# Mutating a helical minibinder against a DUF3990 domain-containing protein

Target, a DUF3990 domain-containing protein from Eubacteriales: MKNLYHGTIYLFDEINVSEGRGYKDFGKGFYATAIPAHAERIAIRNKHIAERKREHMIKTQHIKLNPIIAYRYNLIFNEQIDGLSVKVFDKADSEWLRFIVSNRKVKTSAHEFDIVIGPTADAETTAIINDYYDELEAQNYSEEICQKVISELKPENLPKQYFFRTEKAIKTLSFDTIKRQVIG

Starting minibinder, 65 residues: MDRRELIFLLDKYIYLYERYIDYGMNSKRGKRLLKKIEALEDKFFSKYPNDPFFQEFFEDIYNSF

Structure prediction before any mutation:
Amino acid sequence: MKNLYHGTIYLFDEINVSEGRGYKDFGKGFYATAIPAHAERIAIRNKHIAERKREHMIKTQHIKLNPIIAYRYNLIFNEQIDGLSVKVFDKADSEWLRFIVSNRKVKTSAHEFDIVIGPTADAETTAIINDYYDELEAQNYSEEICQKVISELKPENLPKQYFFRTEKAIKTLSFDTIKRQVIG
Amino acid sequence: MDRRELIFLLDKYIYLYERYIDYGMNSKRGKRLLKKIEALEDKFFSKYPNDPFFQEFFEDIYNSF
Repeated sequence: MKNLYHGTIYLFDEINVSEGRGYKDFGKGFYATAIPAHAERIAIRNKHIAERKREHMIKTQHIKLNPIIAYRYNLIFNEQIDGLSVKVFDKADSEWLRFIVSNRKVKTSAHEFDIVIGPTADAETTAIINDYYDELEAQNYSEEICQKVISELKPENLPKQYFFRTEKAIKTLSFDTIKRQVIG
Repeated sequence: MDRRELIFLLDKYIYLYERYIDYGMNSKRGKRLLKKIEALEDKFFSKYPNDPFFQEFFEDIYNSF
């Protein structure tokens, strides 16, 4: 059993992998972290961004003014994952880099794993990868160019994320006693 | 619409926002970052306000539901 956290501005009582956004490191699905502060930071950032979008929409489209609230959801991950297809990246290496770039290109997922666990590209890492995107494509993600990109990252410092793609994967999660907390 | 270009701009927007939070929203550096953020927002909201991918991004930034 492991405590995981999910930061969002959405109120929900059931986890639904089909509502996720694509073009992300591990694909379209549900993302969680073992570090509560990271989930809270994501929730707060997303609240601020949504408020700025709302300000623009009110100006042009007369949108209703419901409050935007940041939540941290508290989860329990059952690590008994027998019968599931699980990919674990111990570190941000060339295999991980190829994996996240392939998923970032598609609205869905470029893999069939139920669960993916590994480093996530924070915003700084994403910026570096994007700077090298044309070079990576031109060299067909050769080991040489991948290692060059990885050498500019700080792979030991990238936070671990838990990604759940399928309904079978979601069954490994349950809400903690306090399901969610308002952060802002 | 070129989805790759929009994805890169949205990633840049998130990068700037993370720096804006890290440096302190009321700090001198934070206020400079806010100006860059506002420039991207003007581009997004003027050019792409009804683009389905753009709307999906802002409703589902990292953790959609």

The site centred on a target helix presenting basic Arg41, Arg45, Arg52 and Lys53 around His48 and hydrophobic Ile49. The binder's first helix lay against it and also reached the target surface from Ala123 to Tyr133. The second helix met target Arg52, Lys53 and His56, while the third helix and tail touched Ile49 and the loops bearing Phe12, Arg21 and Tyr23. All structures and effects on binding were computed, not measured.

## 1. Arginine 4 to tyrosine, glutamate 56 to isoleucine

This mutant's predicted interaction lost much of the starting design's strength. Binder Arg4 had rested against target Tyr133, and binder Glu56 had formed a salt bridge with target Lys107. The mutant could not be placed reliably, so neither mutation could be singled out. The starting design remained the current lead.

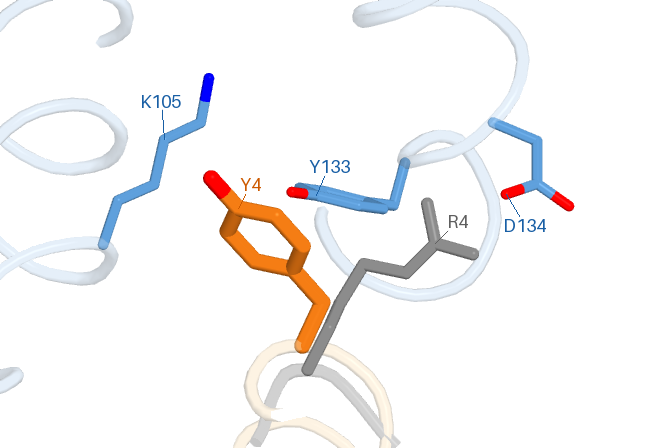
Arginine 4 to tyrosine, with the old side chain gray, the new one orange, and target Lys105, Tyr133 and Asp134 blue. Each close-up shows one of several predicted models, with close polar atoms joined by dashes; the discussion ignores those that don't recur across predictions.

## 2. Arginine 19 to valine, glutamate 59 to aspartate

These mutations left predicted affinity about unchanged. Binder Val19 removed a positive charge near target Arg41, and binder Asp59 turned a glancing contact with target Lys53 into a salt bridge. The apparently better charge matching brought no clear gain, and the current lead stood.

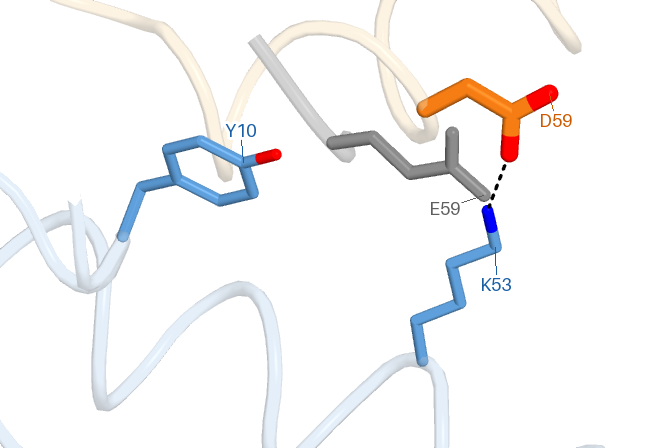
Glutamate 59 to aspartate, with target Tyr10 and Lys53.

## 3. Arginine 19 to lysine, aspartate 22 to leucine

With these mutations, binding would probably have stayed much the same. Binder Lys19 paired with target Glu124, but target Arg41 lost its salt bridges to binder positions 18 and 22. Gains and losses may have cancelled, and neither mutation was kept.

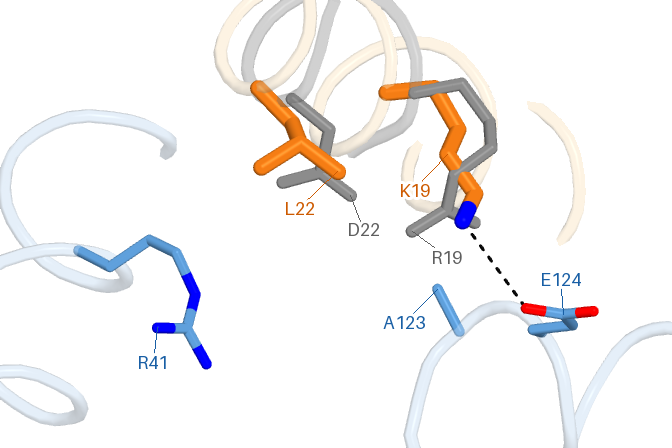
Arginine 19 to lysine and aspartate 22 to leucine, with target Arg41, Ala123 and Glu124.

## 4. Arginine 19 to glycine, phenylalanine 53 to tryptophan

Following these mutations, the target was predicted to be bound far worse than by the current lead, which stayed. No dependable complex emerged. Glycine may have destabilized the binder's first helix, or tryptophan may have been too bulky where binder Phe53 had met target Tyr23.

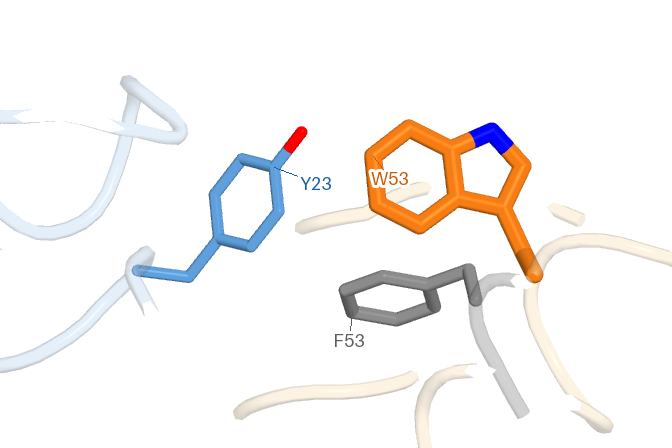
Phenylalanine 53 to tryptophan, with target Tyr23.

## 5. Tyrosine 62 to glutamate, phenylalanine 65 to tyrosine

The modelled interaction gained strength, and this mutant became the current lead. Binder Phe65 had leaned on target Phe12. Its tyrosine replacement also nestled among target residues including His6, Ile15 and Phe30, and hydrogen-bonded to the backbone of Glu14 and Asn16. A hydroxyl-bearing ring plausibly suited this partly polar pocket. Binder Glu62 gained contact with target Ile9 and Ala50, however, so either mutation could have contributed.

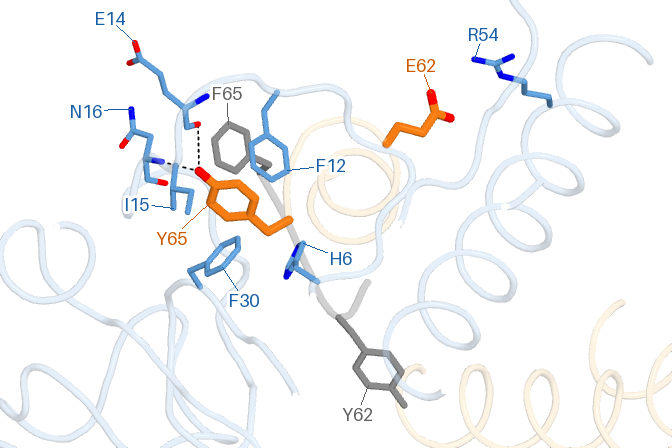
Phenylalanine 65 to tyrosine and tyrosine 62 to glutamate, with target His6, Phe12, Glu14, Ile15, Asn16, Phe30 and Arg54.

## 6. Isoleucine 7 to arginine, phenylalanine 45 to tyrosine

These mutations boosted predicted affinity and were carried forward. Binder Arg7 only grazed the target, whereas isoleucine had sat against target Tyr23 and Lys105. Binder Tyr45 kept the ring's contacts with target Lys53 and His56. These local contacts did not explain the gain, though new salt bridges from binder Glu59 and Asp60 to target Arg21 and Lys24, respectively, may have helped.

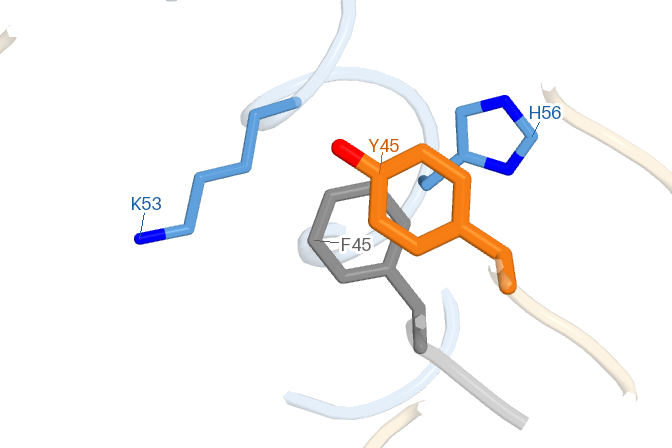
Phenylalanine 45 to tyrosine, with target Lys53 and His56.

## 7. Isoleucine 14 to leucine, isoleucine 37 to tyrosine

With this pair, binding would probably have been severely compromised, and it was dropped. Binder Tyr37 gained a hydrogen bond to target His48, but binder Leu14 only brushed target Arg45, which also lost its salt bridge to binder Glu18. A looser fit along the central target helix may have outweighed the new bond.

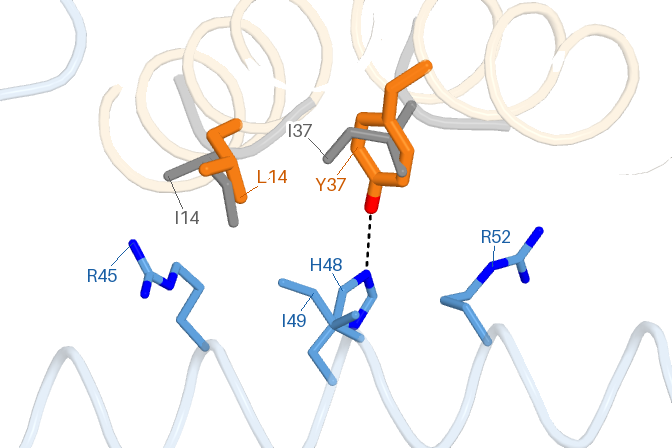
Isoleucine 14 to leucine and isoleucine 37 to tyrosine, with target Arg45, His48, Ile49 and Arg52.

## 8. Glutamate 18 to phenylalanine, tyrosine 65 to serine

After these mutations, the target was expected to be bound worse than by the current lead, which stood. Binder Phe18 lay against target Arg41 and Arg45 but could not supply glutamate's salt bridge. Binder Ser65 seemed too small for the pocket that tyrosine had filled. Either loss could have accounted for the decline.

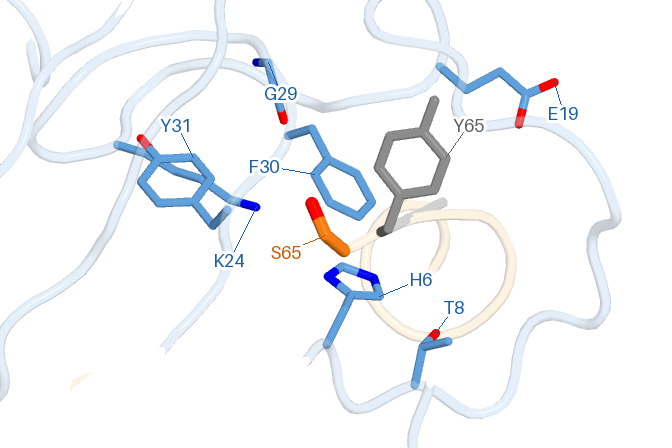
Tyrosine 65 to serine, with target His6, Thr8, Glu19, Lys24, Gly29, Phe30 and Tyr31.

## 9. Tyrosine 15 to asparagine, serine 64 to leucine

This mutant's computed interaction lost strength against the current lead, and it was set aside. Binder Asn15 still met target Ala123 but no longer Glu124. Binder position 64 lost its backbone hydrogen bond to target Thr8, perhaps because the larger leucine displaced the tail.

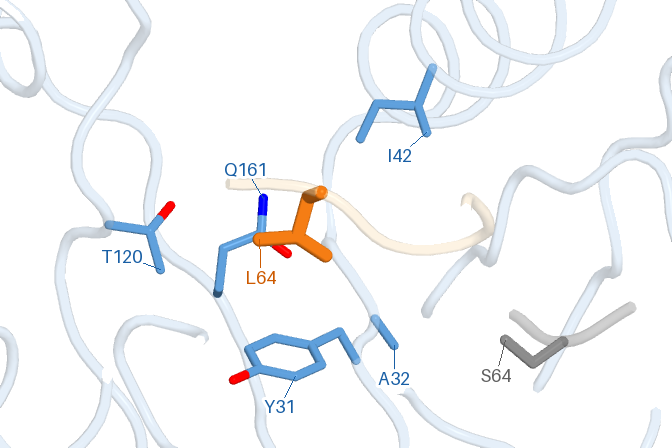
Serine 64 to leucine, with the old binder overlaid on the new pose beside target Tyr31, Ala32, Ile42, Thr120 and Gln161.

## 10. Methionine 25 to leucine, phenylalanine 58 to lysine

These mutations sharply reduced predicted affinity and were discarded. Binder Met25 had touched target His48, and binder Phe58 had covered target Ile49 and Lys53. Lysine would plausibly fit poorly between a hydrophobic residue and another positive charge, but the mutant's placement was too uncertain to confirm this.

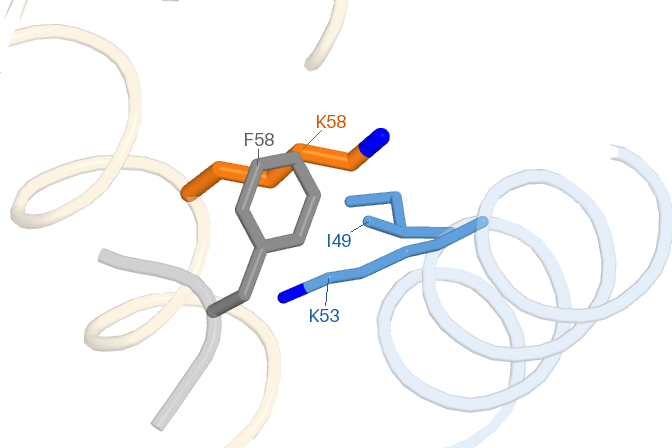
Phenylalanine 58 to lysine, with target Ile49 and Lys53.

## 11. Tyrosine 17 to serine, phenylalanine 53 to leucine, phenylalanine 58 to tryptophan, serine 64 to glycine

With all four mutations, binding would probably have improved, and the mutant became the current lead. Binder Ser17 kept contact with target Ile49 but gave up Arg45, His48 and Arg52. Binder Tyr20 and Ile37 now reached target His48 and Arg52, respectively, perhaps using the room freed by the ring. Binder Leu53, Trp58 and Gly64 retained their predecessors' contacts, and no single mutation could be credited.

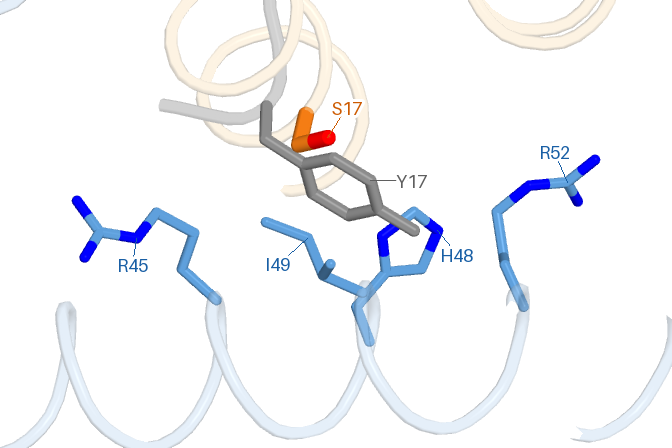
Tyrosine 17 to serine, with target Arg45, His48, Ile49 and Arg52.

## 12. Isoleucine 61 to glutamine, glutamate 62 to aspartate

Following these mutations, the target was predicted to be bound worse, so the current lead stayed. Binder Ile61 had fitted against target Asn46 and Ile49, whereas glutamine met target Ile9, Ala50 and Arg21. Binder Asp62 gained a salt bridge to target Arg54, which may not have repaid the lost hydrophobic contact with Ile49.

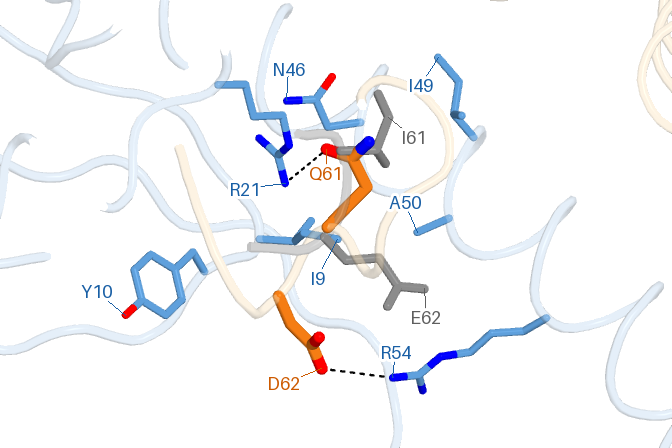
Isoleucine 61 to glutamine and glutamate 62 to aspartate, with target residues including Ile9, Arg21, Asn46, Ile49 and Arg54.

## 13. Isoleucine 21 to valine, tryptophan 58 to phenylalanine

The modelled interaction roughly kept the current lead's strength, and the mutant was not adopted. Binder Val21 stayed against target His48 while exchanging Arg45 for Ile44, and binder Phe58 still covered target Ile49 and Lys53. Smaller side chains of similar chemistry appeared adequate.

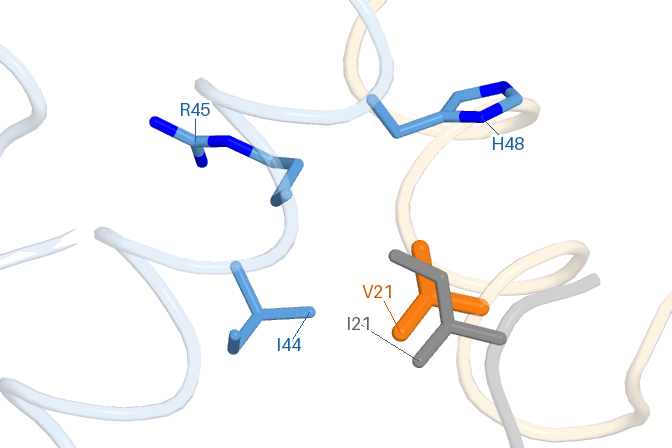
Isoleucine 21 to valine, with target Ile44, Arg45 and His48.

## 14. Isoleucine 14 to valine, glutamate 18 to aspartate

These mutations spared predicted affinity, and the current lead stood. Binder Val14 and Asp18 both remained against target Arg45, while the acid's salt bridge moved to target Arg41. The neighbouring arginine apparently offered the shorter side chain an alternative partner.

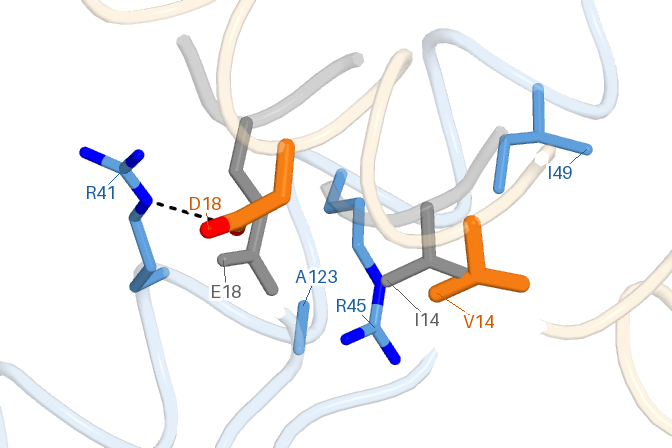
Glutamate 18 to aspartate and isoleucine 14 to valine, with target Arg41, Arg45, Ile49 and Ala123.

## 15. Phenylalanine 8 to leucine, tyrosine 13 to glutamine

With this pair, binding would probably have been compromised, and it was not kept. Binder Phe8 had lain across target Asn130 and Tyr133, but leucine merely skimmed target Ala127 and Asn130. Binder Gln13 preserved contact with target Ile49, making position 8 the likelier, though unproven, cause.

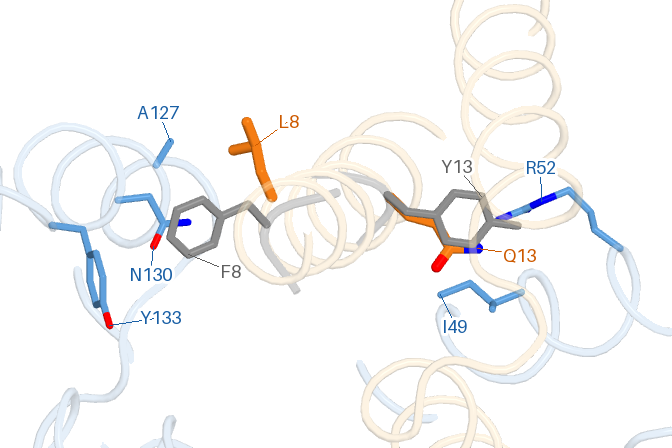
Phenylalanine 8 to leucine and tyrosine 13 to glutamine, with target Ile49, Arg52, Ala127, Asn130 and Tyr133.

## 16. Tryptophan 58 to tyrosine, asparagine 63 to lysine

After these mutations, the target was expected to be bound better, and the mutant became the current lead. Binder Tyr58 maintained an aromatic ring over target Ile49 and Lys53. Binder Lys63 settled against target Tyr10, which asparagine had hardly reached. Lysine's long, positively charged side chain can suit an aromatic face, though its contribution was not isolated.

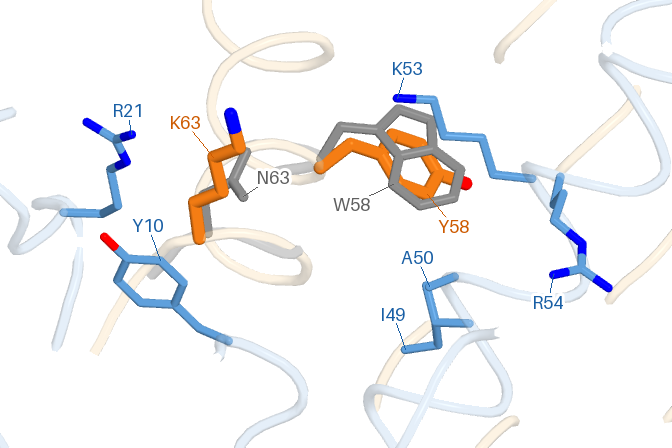
Tryptophan 58 to tyrosine and asparagine 63 to lysine, with target Tyr10, Arg21, Ile49, Ala50, Lys53 and Arg54.

## 17. Arginine 7 to glutamine, phenylalanine 8 to methionine

This mutant's computed interaction was about as strong as that of the current lead, which stayed. Binder position 7 remained peripheral, and binder Met8 held both target Asn130 and Tyr133. Methionine may have offered the reach that leucine lacked, suggesting that a ring was not essential.

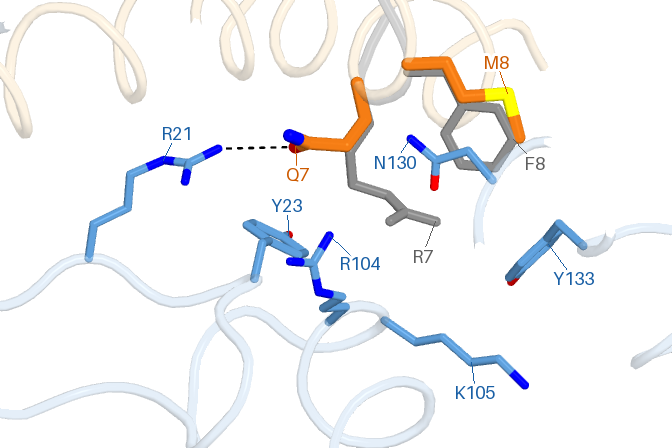
Phenylalanine 8 to methionine and arginine 7 to glutamine, with target residues including Tyr23, Arg104, Asn130 and Tyr133.

## 18. Glutamate 18 to aspartate, isoleucine 37 to methionine

These mutations greatly compromised predicted affinity and were dropped. Binder Asp18 kept the salt bridge to target Arg45, but binder Met37 met target Ile49 instead of Arg52. The binder shifted, and its Arg4 lost target Tyr133 and Asp134. Aspartate had been tolerated in mutant 14, in a different background, so methionine or the combination was the likelier cause.

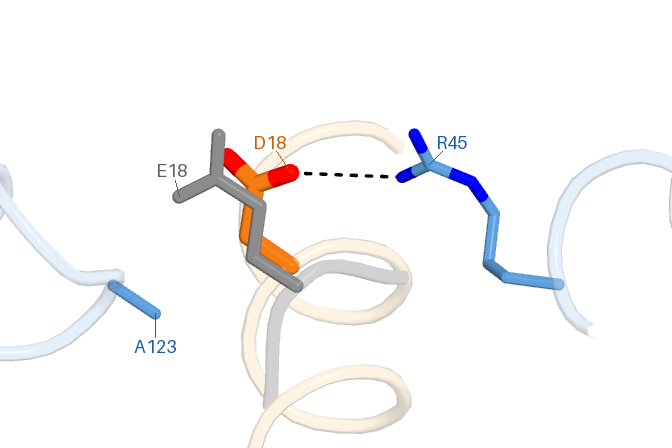
Glutamate 18 to aspartate, with the old binder overlaid on the new pose beside target Arg45 and Ala123.

## The final design and the target's preferences

The best design was mutant 16: MDRRELRFLLDKYIYLSERYIDYGMNSKRGKRLLKKIEALEDKFYSKYPNDPLFQEFYEDIEKGY

It accumulated the changes from mutants 5, 6, 11 and 16. Its interface was modelled with confidence, and its predicted binding was far better than the starting design's.

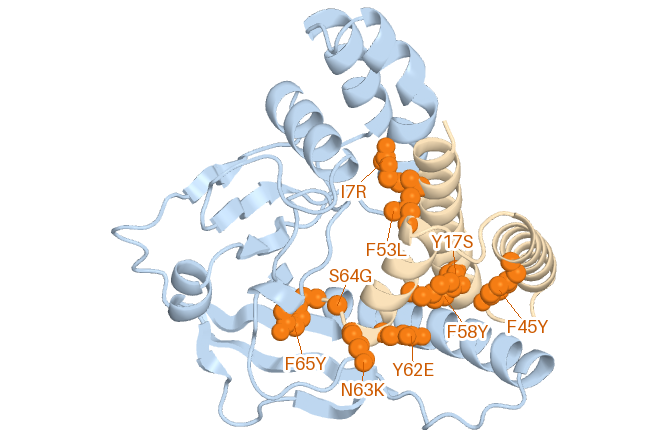
The final complex, with the target pale blue, the binder pale orange, and side chains that differ from the start as orange spheres.

The predictions favored hydrophobic contact along the central target helix, bordered by acids. Branched aliphatic residues at binder positions 14, 21 and 61 and an aromatic ring at 58 covered the surface around target Arg45 and Ile49. Acids at binder positions 18, 22, 41 and 62 paired with target Arg45, Arg41, Arg52 and Lys53, respectively, while serine sufficed at binder position 17.

Away from that helix, the favored designs placed binder Tyr65 in the pocket by target Phe12 and Phe30, a small residue at binder position 64, and binder Lys63 against target Tyr10. Phenylalanine or methionine at binder position 8 reached target Asn130 and Tyr133.

The predictions disfavored mutants carrying lysine at binder position 58, glutamine at 61, serine at 65, phenylalanine at 18, leucine at 8, 14 or 64, or tyrosine or methionine at 37. Pairing binder Tyr4 with Ile56, or Gly19 with Trp53, also fared poorly. Because every mutation came with at least one other, these were cautions about combinations rather than verdicts on single residues.